Researcher: The target is 2-hydroxychromene-2-carboxylate isomerase from Alphaproteobacteria: MTLRDIEYFYSTHSAFAYLGAKKLAEICEAHDCRLIHRPFALSPVVEAAGGLSFAGRTQAHVDYFFGREIERWAEYRGVPVIAHRPTYHDNALHLSSGMLIAAEQAGLDVDALSFAMLQGHWRDDTDLANPEDLARVAETVGVDAAPLIMTAMTPNVQAVFEENTQEALARGVFGSPTYFVDGDMFYGQDHLELVERAVAQPFAVSSFKNPPVDG

The starting design is a 73-residue minibinder: SDEIVDELVDELYEEFKEEFEERKKYGDAKDVFFEILEENKDEILEIYKEKNLTILEFWKLLVKLYQKFVGLQ

Here is the predicted structure of the unmutated complex.
Amino acid sequence: MTLRDIEYFYSTHSAFAYLGAKKLAEICEAHDCRLIHRPFALSPVVEAAGGLSFAGRTQAHVDYFFGREIERWAEYRGVPVIAHRPTYHDNALHLSSGMLIAAEQAGLDVDALSFAMLQGHWRDDTDLANPEDLARVAETVGVDAAPLIMTAMTPNVQAVFEENTQEALARGVFGSPTYFVDGDMFYGQDHLELVERAVAQPFAVSSFKNPPVDG
Amino acid sequence: SDEIVDELVDELYEEFKEEFEERKKYGDAKDVFFEILEENKDEILEIYKEKNLTILEFWKLLVKLYQKFVGLQ
């Protein structure tokens, strides 16, 4: 049986990465896939893809995409979420992302740690920029936080975080979460059923033609 | 406590300051600090364990060491 890689681009603050995380784990279990974790800086990638910053959206747009959609998917996936924007949602991603990169480099259970961070943020209102909060999160999945916290902010680990961000930009990632199966890109947890199809049987090579966009 | 953290900062500073100053002649201070930190990772983690530091105390230790070597002292 050949192991398959799914490249998993996400922000540790991402609602839709959280909402899809259990389904992604089920797909990996069913198809013997390995996740390659690529935590990245979401804001510059969204902006480069032509997306609006949160402050540039109308109230109706925010209420639909960053409210109603979260509620519906949480209900559909059977995943608990808090009923408000997380209190610490604007805090930095560097420590949490660095811990994930360090964990993956160390061969630790990065799948479990990643889910625990997403769950902490969206179920428990956890501050993923706070080392004590991150240590409690790591403890829930049996990961020793101290070595990861020590390593997470080093230039070498932070360079990987920057490299993940640059790769997301170069490959045309629109936001979080984004999955790659053999170079085929799927944006959003609402495409996980297509990701599952792709790991079982690749889609045909793309041949659709669009006219150039101006500007 | 902050007292234990400050004592450990002083001890580690004294232990590494000669090597830091020598390497700093040939490299960026931030890079040299993290190279020394990584080379001595096991010792620093053992201090965390032996002194029974909280994660917050350990984080403060790392931040204060950085400040003492790299820029603010």

Where do they meet?

Modeller: All structures and binding effects here are computed predictions, not measurements. Binder helices 2 and 3 cover a largely nonpolar patch. The binder's L37, K41, I44, L45, F58 and L62 surround target M150, while its F34 rests on target T154 and P155. Binder I55 and W59 both reach target P131 and I149.

Researcher: Taking that design as the reference, are F34N, L56K and F58N together favourable or unfavourable for binding?

Modeller: Strongly unfavourable, by prediction. No reliable pose emerges. Binder F34 and F58, the latter against target A146 and M150, give way to small polar side chains, which probably cover this surface poorly. L56K, beside target E132, cannot be judged separately.

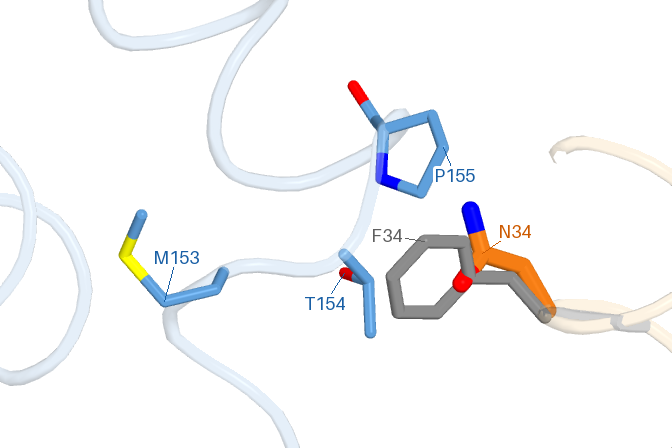
F34N is overlaid on the earlier pose near target M153, T154 and P155, with the old side chain gray, the new one orange and target residues blue. Dashes in these pictures mark polar contacts in a single prediction; some don't hold up in repeat predictions, and the text doesn't count them.

Researcher: Could N52G, L56Q and K60N weaken the interaction?

Modeller: Unlikely; they are predicted to strengthen it, and this variant becomes the reference. Binder Q56 meets target E132 as leucine does, and its amide may better suit that charged neighbour. Binder positions 52, in a loop, and 60 make no lasting contact before or after, while K30 gains one with target P155. No single substitution can take the credit.

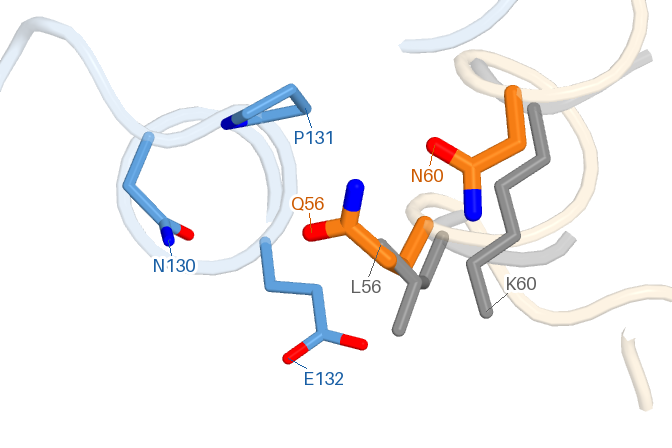
L56Q and K60N are shown with target N130, P131 and E132.

Researcher: Which direction does affinity move with E38M, K41M and E43K?

Modeller: Downward, in the prediction. Binder M38 gains contact with target M150 and T154, but M41 lacks the lysine's hydrogen bond to target T151. That loss may matter, though the charge reversal at binder position 43, which has no stable target contact, could too.

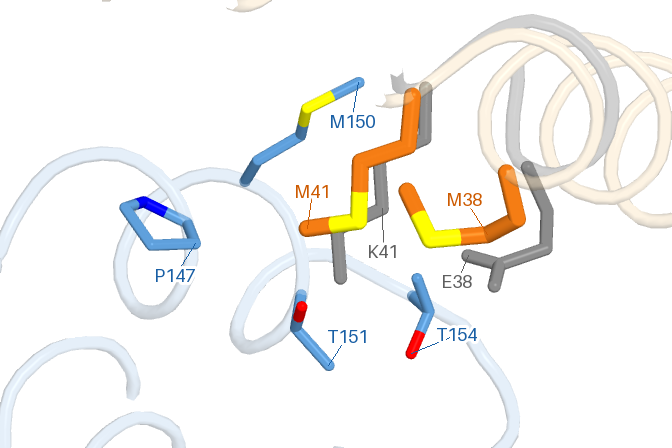
K41M and E38M are shown with target P147, M150, T151 and T154.

Researcher: Is L45M with L62R favourable or unfavourable?

Modeller: It is predicted to be very unfavourable. Binder M45 keeps the leucine's partners, but R62 only grazes target M150, where L62 lies against both M150 and M153. Binder K30, F34 and L37 also lose contacts. A charge probably fits badly among these methionines.

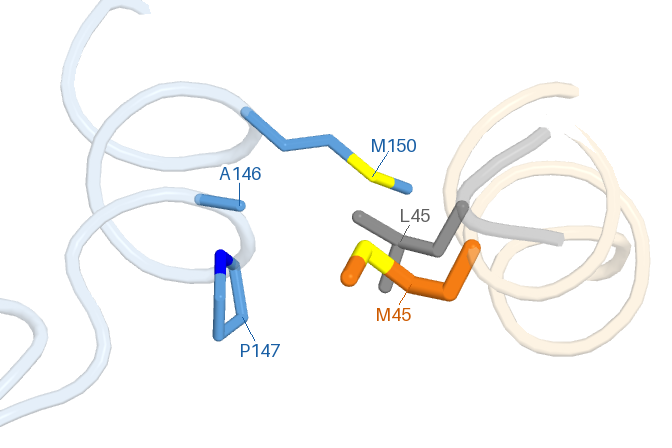
L45M is shown with target A146, P147 and M150.

Researcher: Could F34W with L62Q weaken binding?

Modeller: Yes, weaker binding is expected. Binder W34 reaches the same residues as phenylalanine, whereas Q62 loses target M153. The binder's K30 contact and K41 hydrogen bond also go. An amide may be a poor replacement for leucine here.

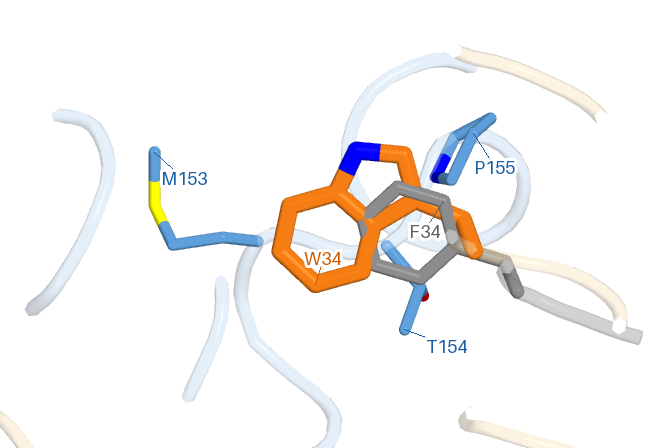
F34W is shown with target M153, T154 and P155.

Researcher: Where does affinity go with W59L and L65F?

Modeller: Sharply downward, as modelled. Binder W59 spans target L95, P131, I149 and M153, while leucine reaches only M153. Binder position 65 has no regular target contact either way, so losing the broad indole ring is the likelier cause.

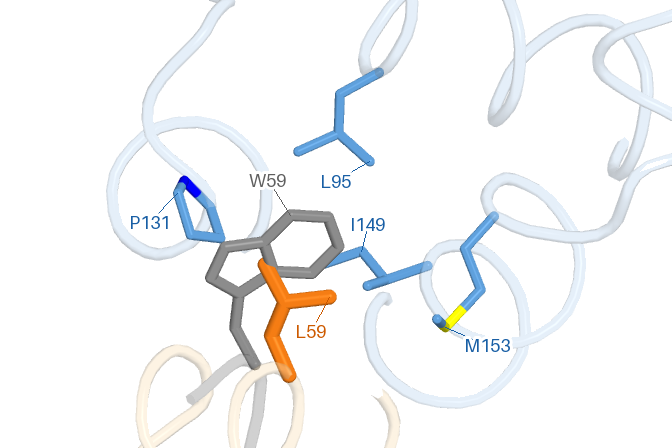
W59L is shown with target L95, P131, I149 and M153.

Researcher: Do L37R, L45A and L62V favour or disfavour binding?

Modeller: They heavily disfavour it in the prediction, leaving no dependable pose. All three binder leucines touch target M150 in the reference. Charging one and shortening two plausibly dismantles the nonpolar pocket around it.

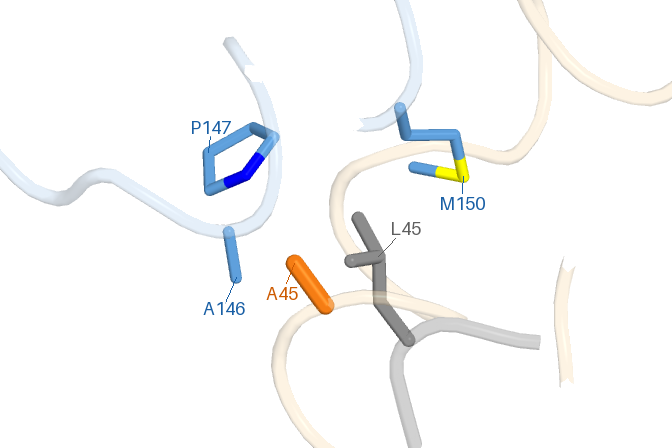
L45A is shown with target A146, P147 and M150.

Researcher: Might F58A with L62V weaken the interaction?

Modeller: Yes, a large loss is predicted, and the binder cannot be placed with confidence. Its F58 and L62 together cover target A146, M150 and M153. Both replacements stay nonpolar, which suggests that size and shape matter too.

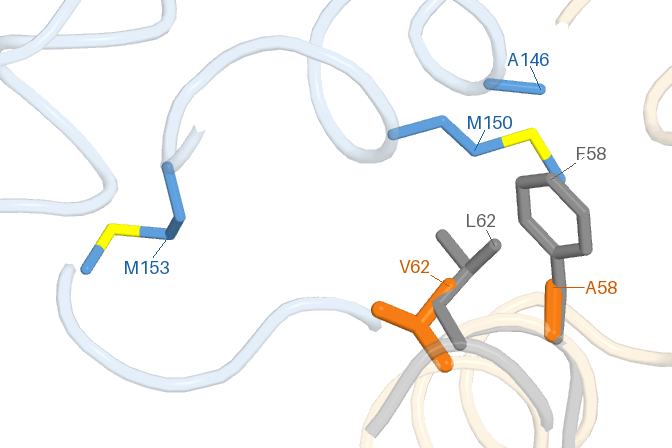
L62V and F58A are shown with target A146, M150 and M153.

Researcher: Which way do L37A and I55T move affinity?

Modeller: Predicted affinity falls steeply. Binder A37 hardly reaches target M150, the leucine's partner. Binder T55 keeps target P131, E132 and A135 but loses A146 and I149. Both substitutions remove nonpolar contact, so either could be responsible.

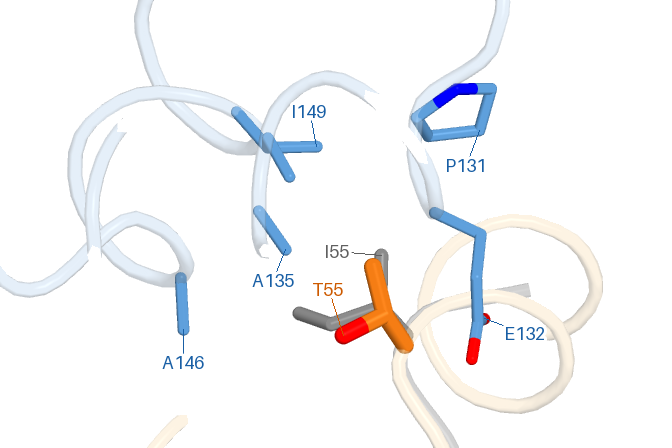
I55T is shown with target P131, E132, A135, A146 and I149.

Researcher: Is K41M with F58Y favourable or unfavourable?

Modeller: Neither; the prediction looks neutral, so the reference stays. Binder Y58 hydrogen-bonds to the backbone of target A146 and trades M150 for I149, and binder E38 picks up target T154. However, binder M41 loses target P147 and the T151 hydrogen bond, and binder L45, I55 and L62 shed contacts. Gains and losses may cancel.

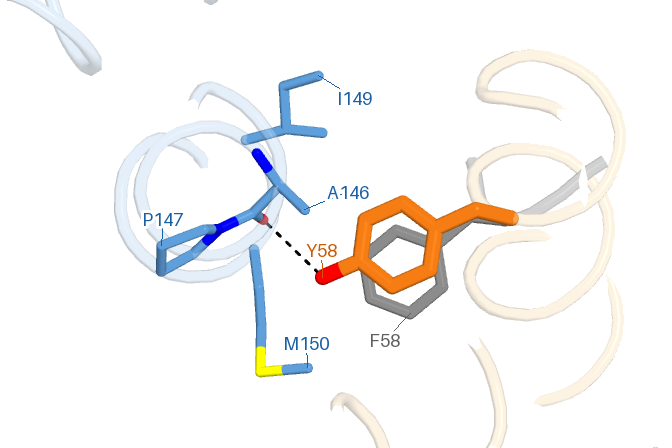
F58Y is shown with target A146, P147, I149 and M150.

Researcher: Could F34Y, I55M and F58M weaken binding?

Modeller: Yes, they are predicted to. Binder Y34 and M58 keep the old partners, and M55 adds target A145 and a backbone hydrogen bond to E132, though binder L62 loses target M153. These contacts do not clearly explain the decline.

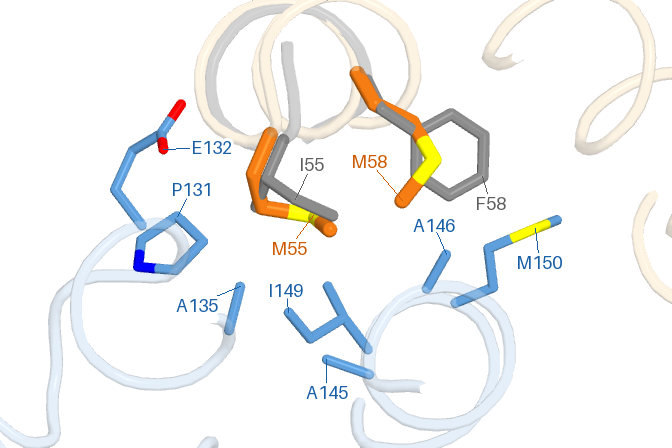
I55M and F58M are shown with target residues including E132, A145, A146 and M150.

Researcher: How does affinity shift with L37Y, Q56K and W59L?

Modeller: Far downward in the model, with no trustworthy pose. W59L again removes the broad ring, and binder Y37 may crowd target M150. Any attraction between binder K56 and target E132 appears insufficient to compensate.

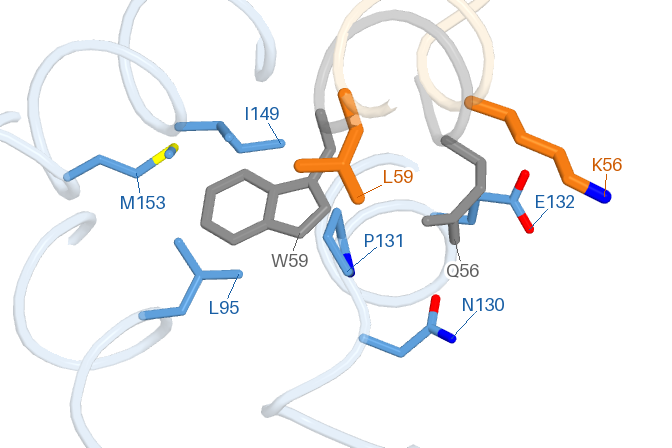
W59L and Q56K are shown with target residues including L95, P131, E132 and M153.

Researcher: Are L45F, Q56V and L62M favourable or unfavourable?

Modeller: Very unfavourable, as computed. Binder F45 exchanges target M150 for D144, binder M62 loses target M153, and binder V56 stays against target E132. The binder's K30 contact and K41 hydrogen bond disappear. Leucine's shape may fit the target methionines better than these nonpolar alternatives.

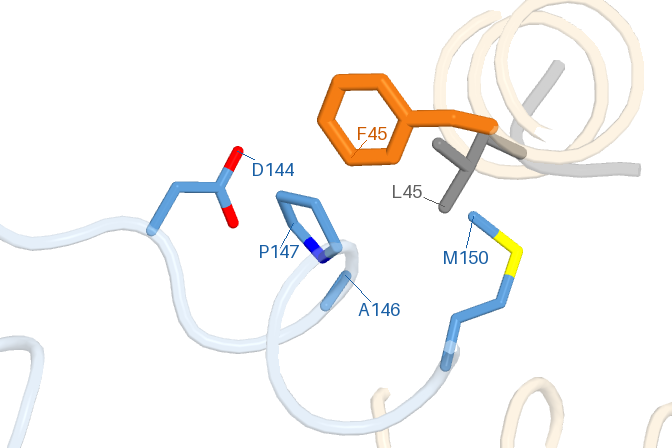
L45F is shown with target D144, A146, P147 and M150.

Researcher: Could F34K, L37Y and L62K loosen the interaction?

Modeller: Yes, severely, according to the prediction, which gives no convincing pose. Lysines replace two binder residues that lie against target M153, and burying their charges would probably be costly. The tyrosine's share is unknown.

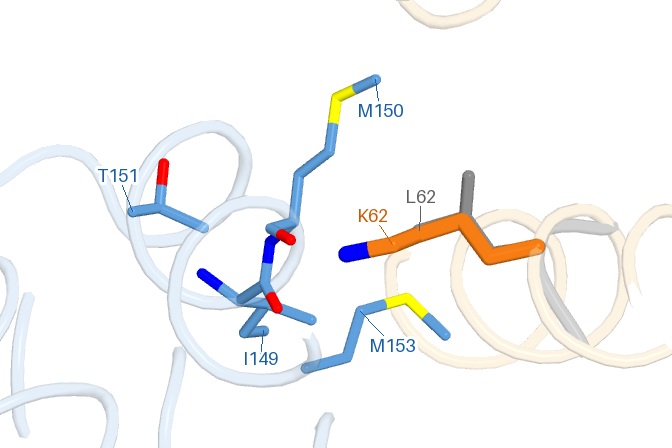
L62K is overlaid on the earlier pose near target I149, M150, T151 and M153.

Researcher: Which direction does affinity take with F34G, Y48F and L62N?

Modeller: A large drop is predicted. Without the ring, binder G34 loses target M153 and T154 and only brushes P155. Binder N62 also loses target M153, and binder K41 its hydrogen bond. Binder F48 still meets target A146, so the other substitutions look more responsible.

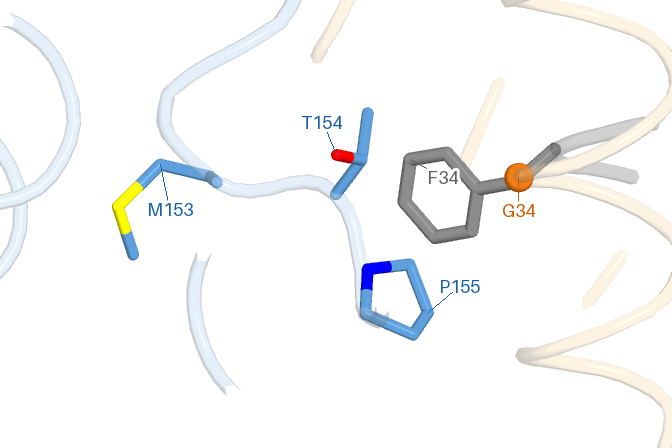
F34G is shown with target M153, T154 and P155.

Researcher: Would K30W, F34W and I55Y be favourable or unfavourable?

Modeller: Strongly unfavourable, the model says. Both new tryptophans settle on target M153 and leave P155. Binder Y55 adds target A145, and binder D31, E35 and E38 gain contacts. Yet binder W59 loses target L95 and M153, and binder L62 loses target M150. The extra bulk may disturb the central packing.

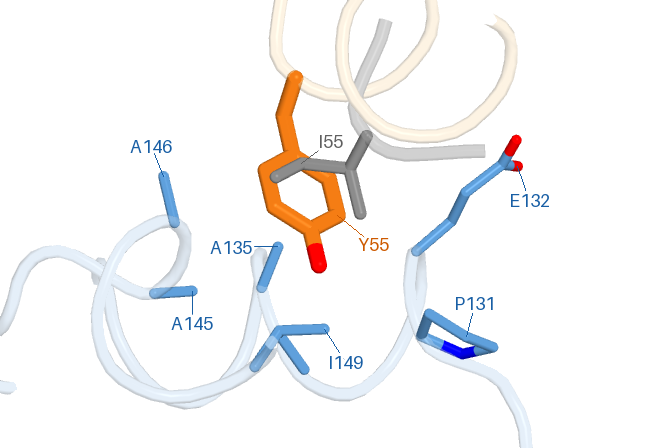
I55Y is shown with target P131, E132, A135, A145, A146 and I149.

Researcher: Which way does affinity move with E38M and K41S?

Modeller: Upward, by prediction, making this variant the reference. Binder M38 lies against target T151 and T154, where glutamate has no lasting contact. Binder S41 keeps target M150 but gives up P147 and the T151 hydrogen bond, so that bond seems dispensable. Since E38M fares worse alongside K41M and E43K, the small serine may leave it room, though no variant isolates this.

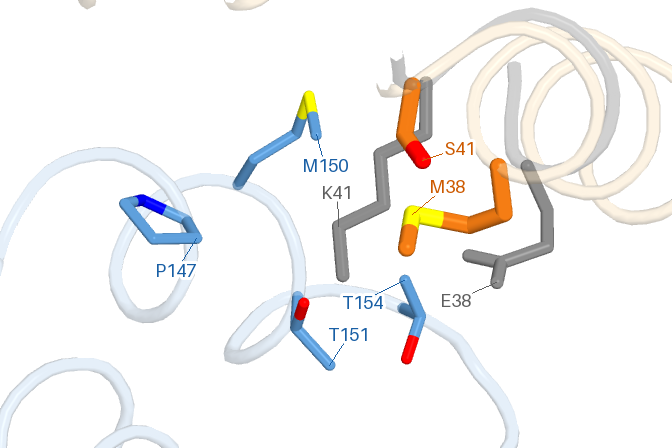
K41S and E38M are shown with target P147, M150, T151 and T154.

Researcher: Which design comes out best overall?

Modeller: The one carrying E38M, K41S, N52G, L56Q and K60N, which has a confidently modelled interface and is predicted to bind better than the start: SDEIVDELVDELYEEFKEEFEERKKYGDAKDVFFEILMENSDEILEIYKEKGLTIQEFWNLLVKLYQKFVGLQ

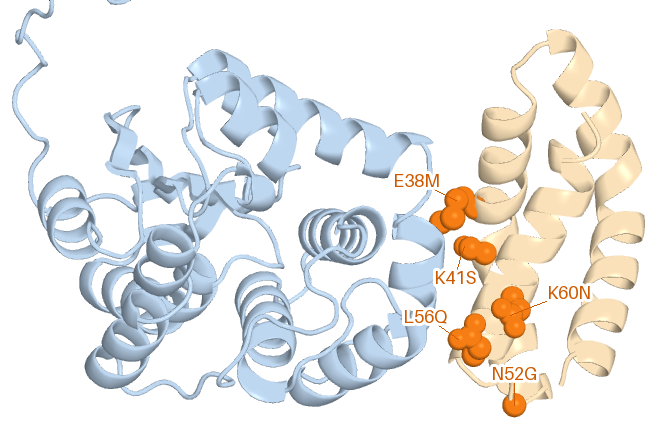
The final complex is shown with the target pale blue, the binder pale orange and side chains that differ from the start as orange spheres.

Researcher: What does this target want from a binder?

Modeller: The predictions favour a closely fitted nonpolar pocket around target M150, formed by binder L37, I44, L45, F58 and L62. Beside it, they favour phenylalanine at binder position 34 against target M153 to P155, isoleucine at 55 reaching target A146 and I149, and tryptophan at 59 bridging target L95 and M153. Tyrosine at binder position 58 appears tolerable, at least with K41M.

The predicted gains come around the binder's rim, from methionine at 38 paired with serine at 41, and from glutamine at 56 together with G52 and N60. Because the substitutions come in groups, these preferences are inferences. The pattern argues against putting charges or amides in the nonpolar centre, shrinking its side chains, or adding bulk that gains outer contacts at the expense of target M150 and M153.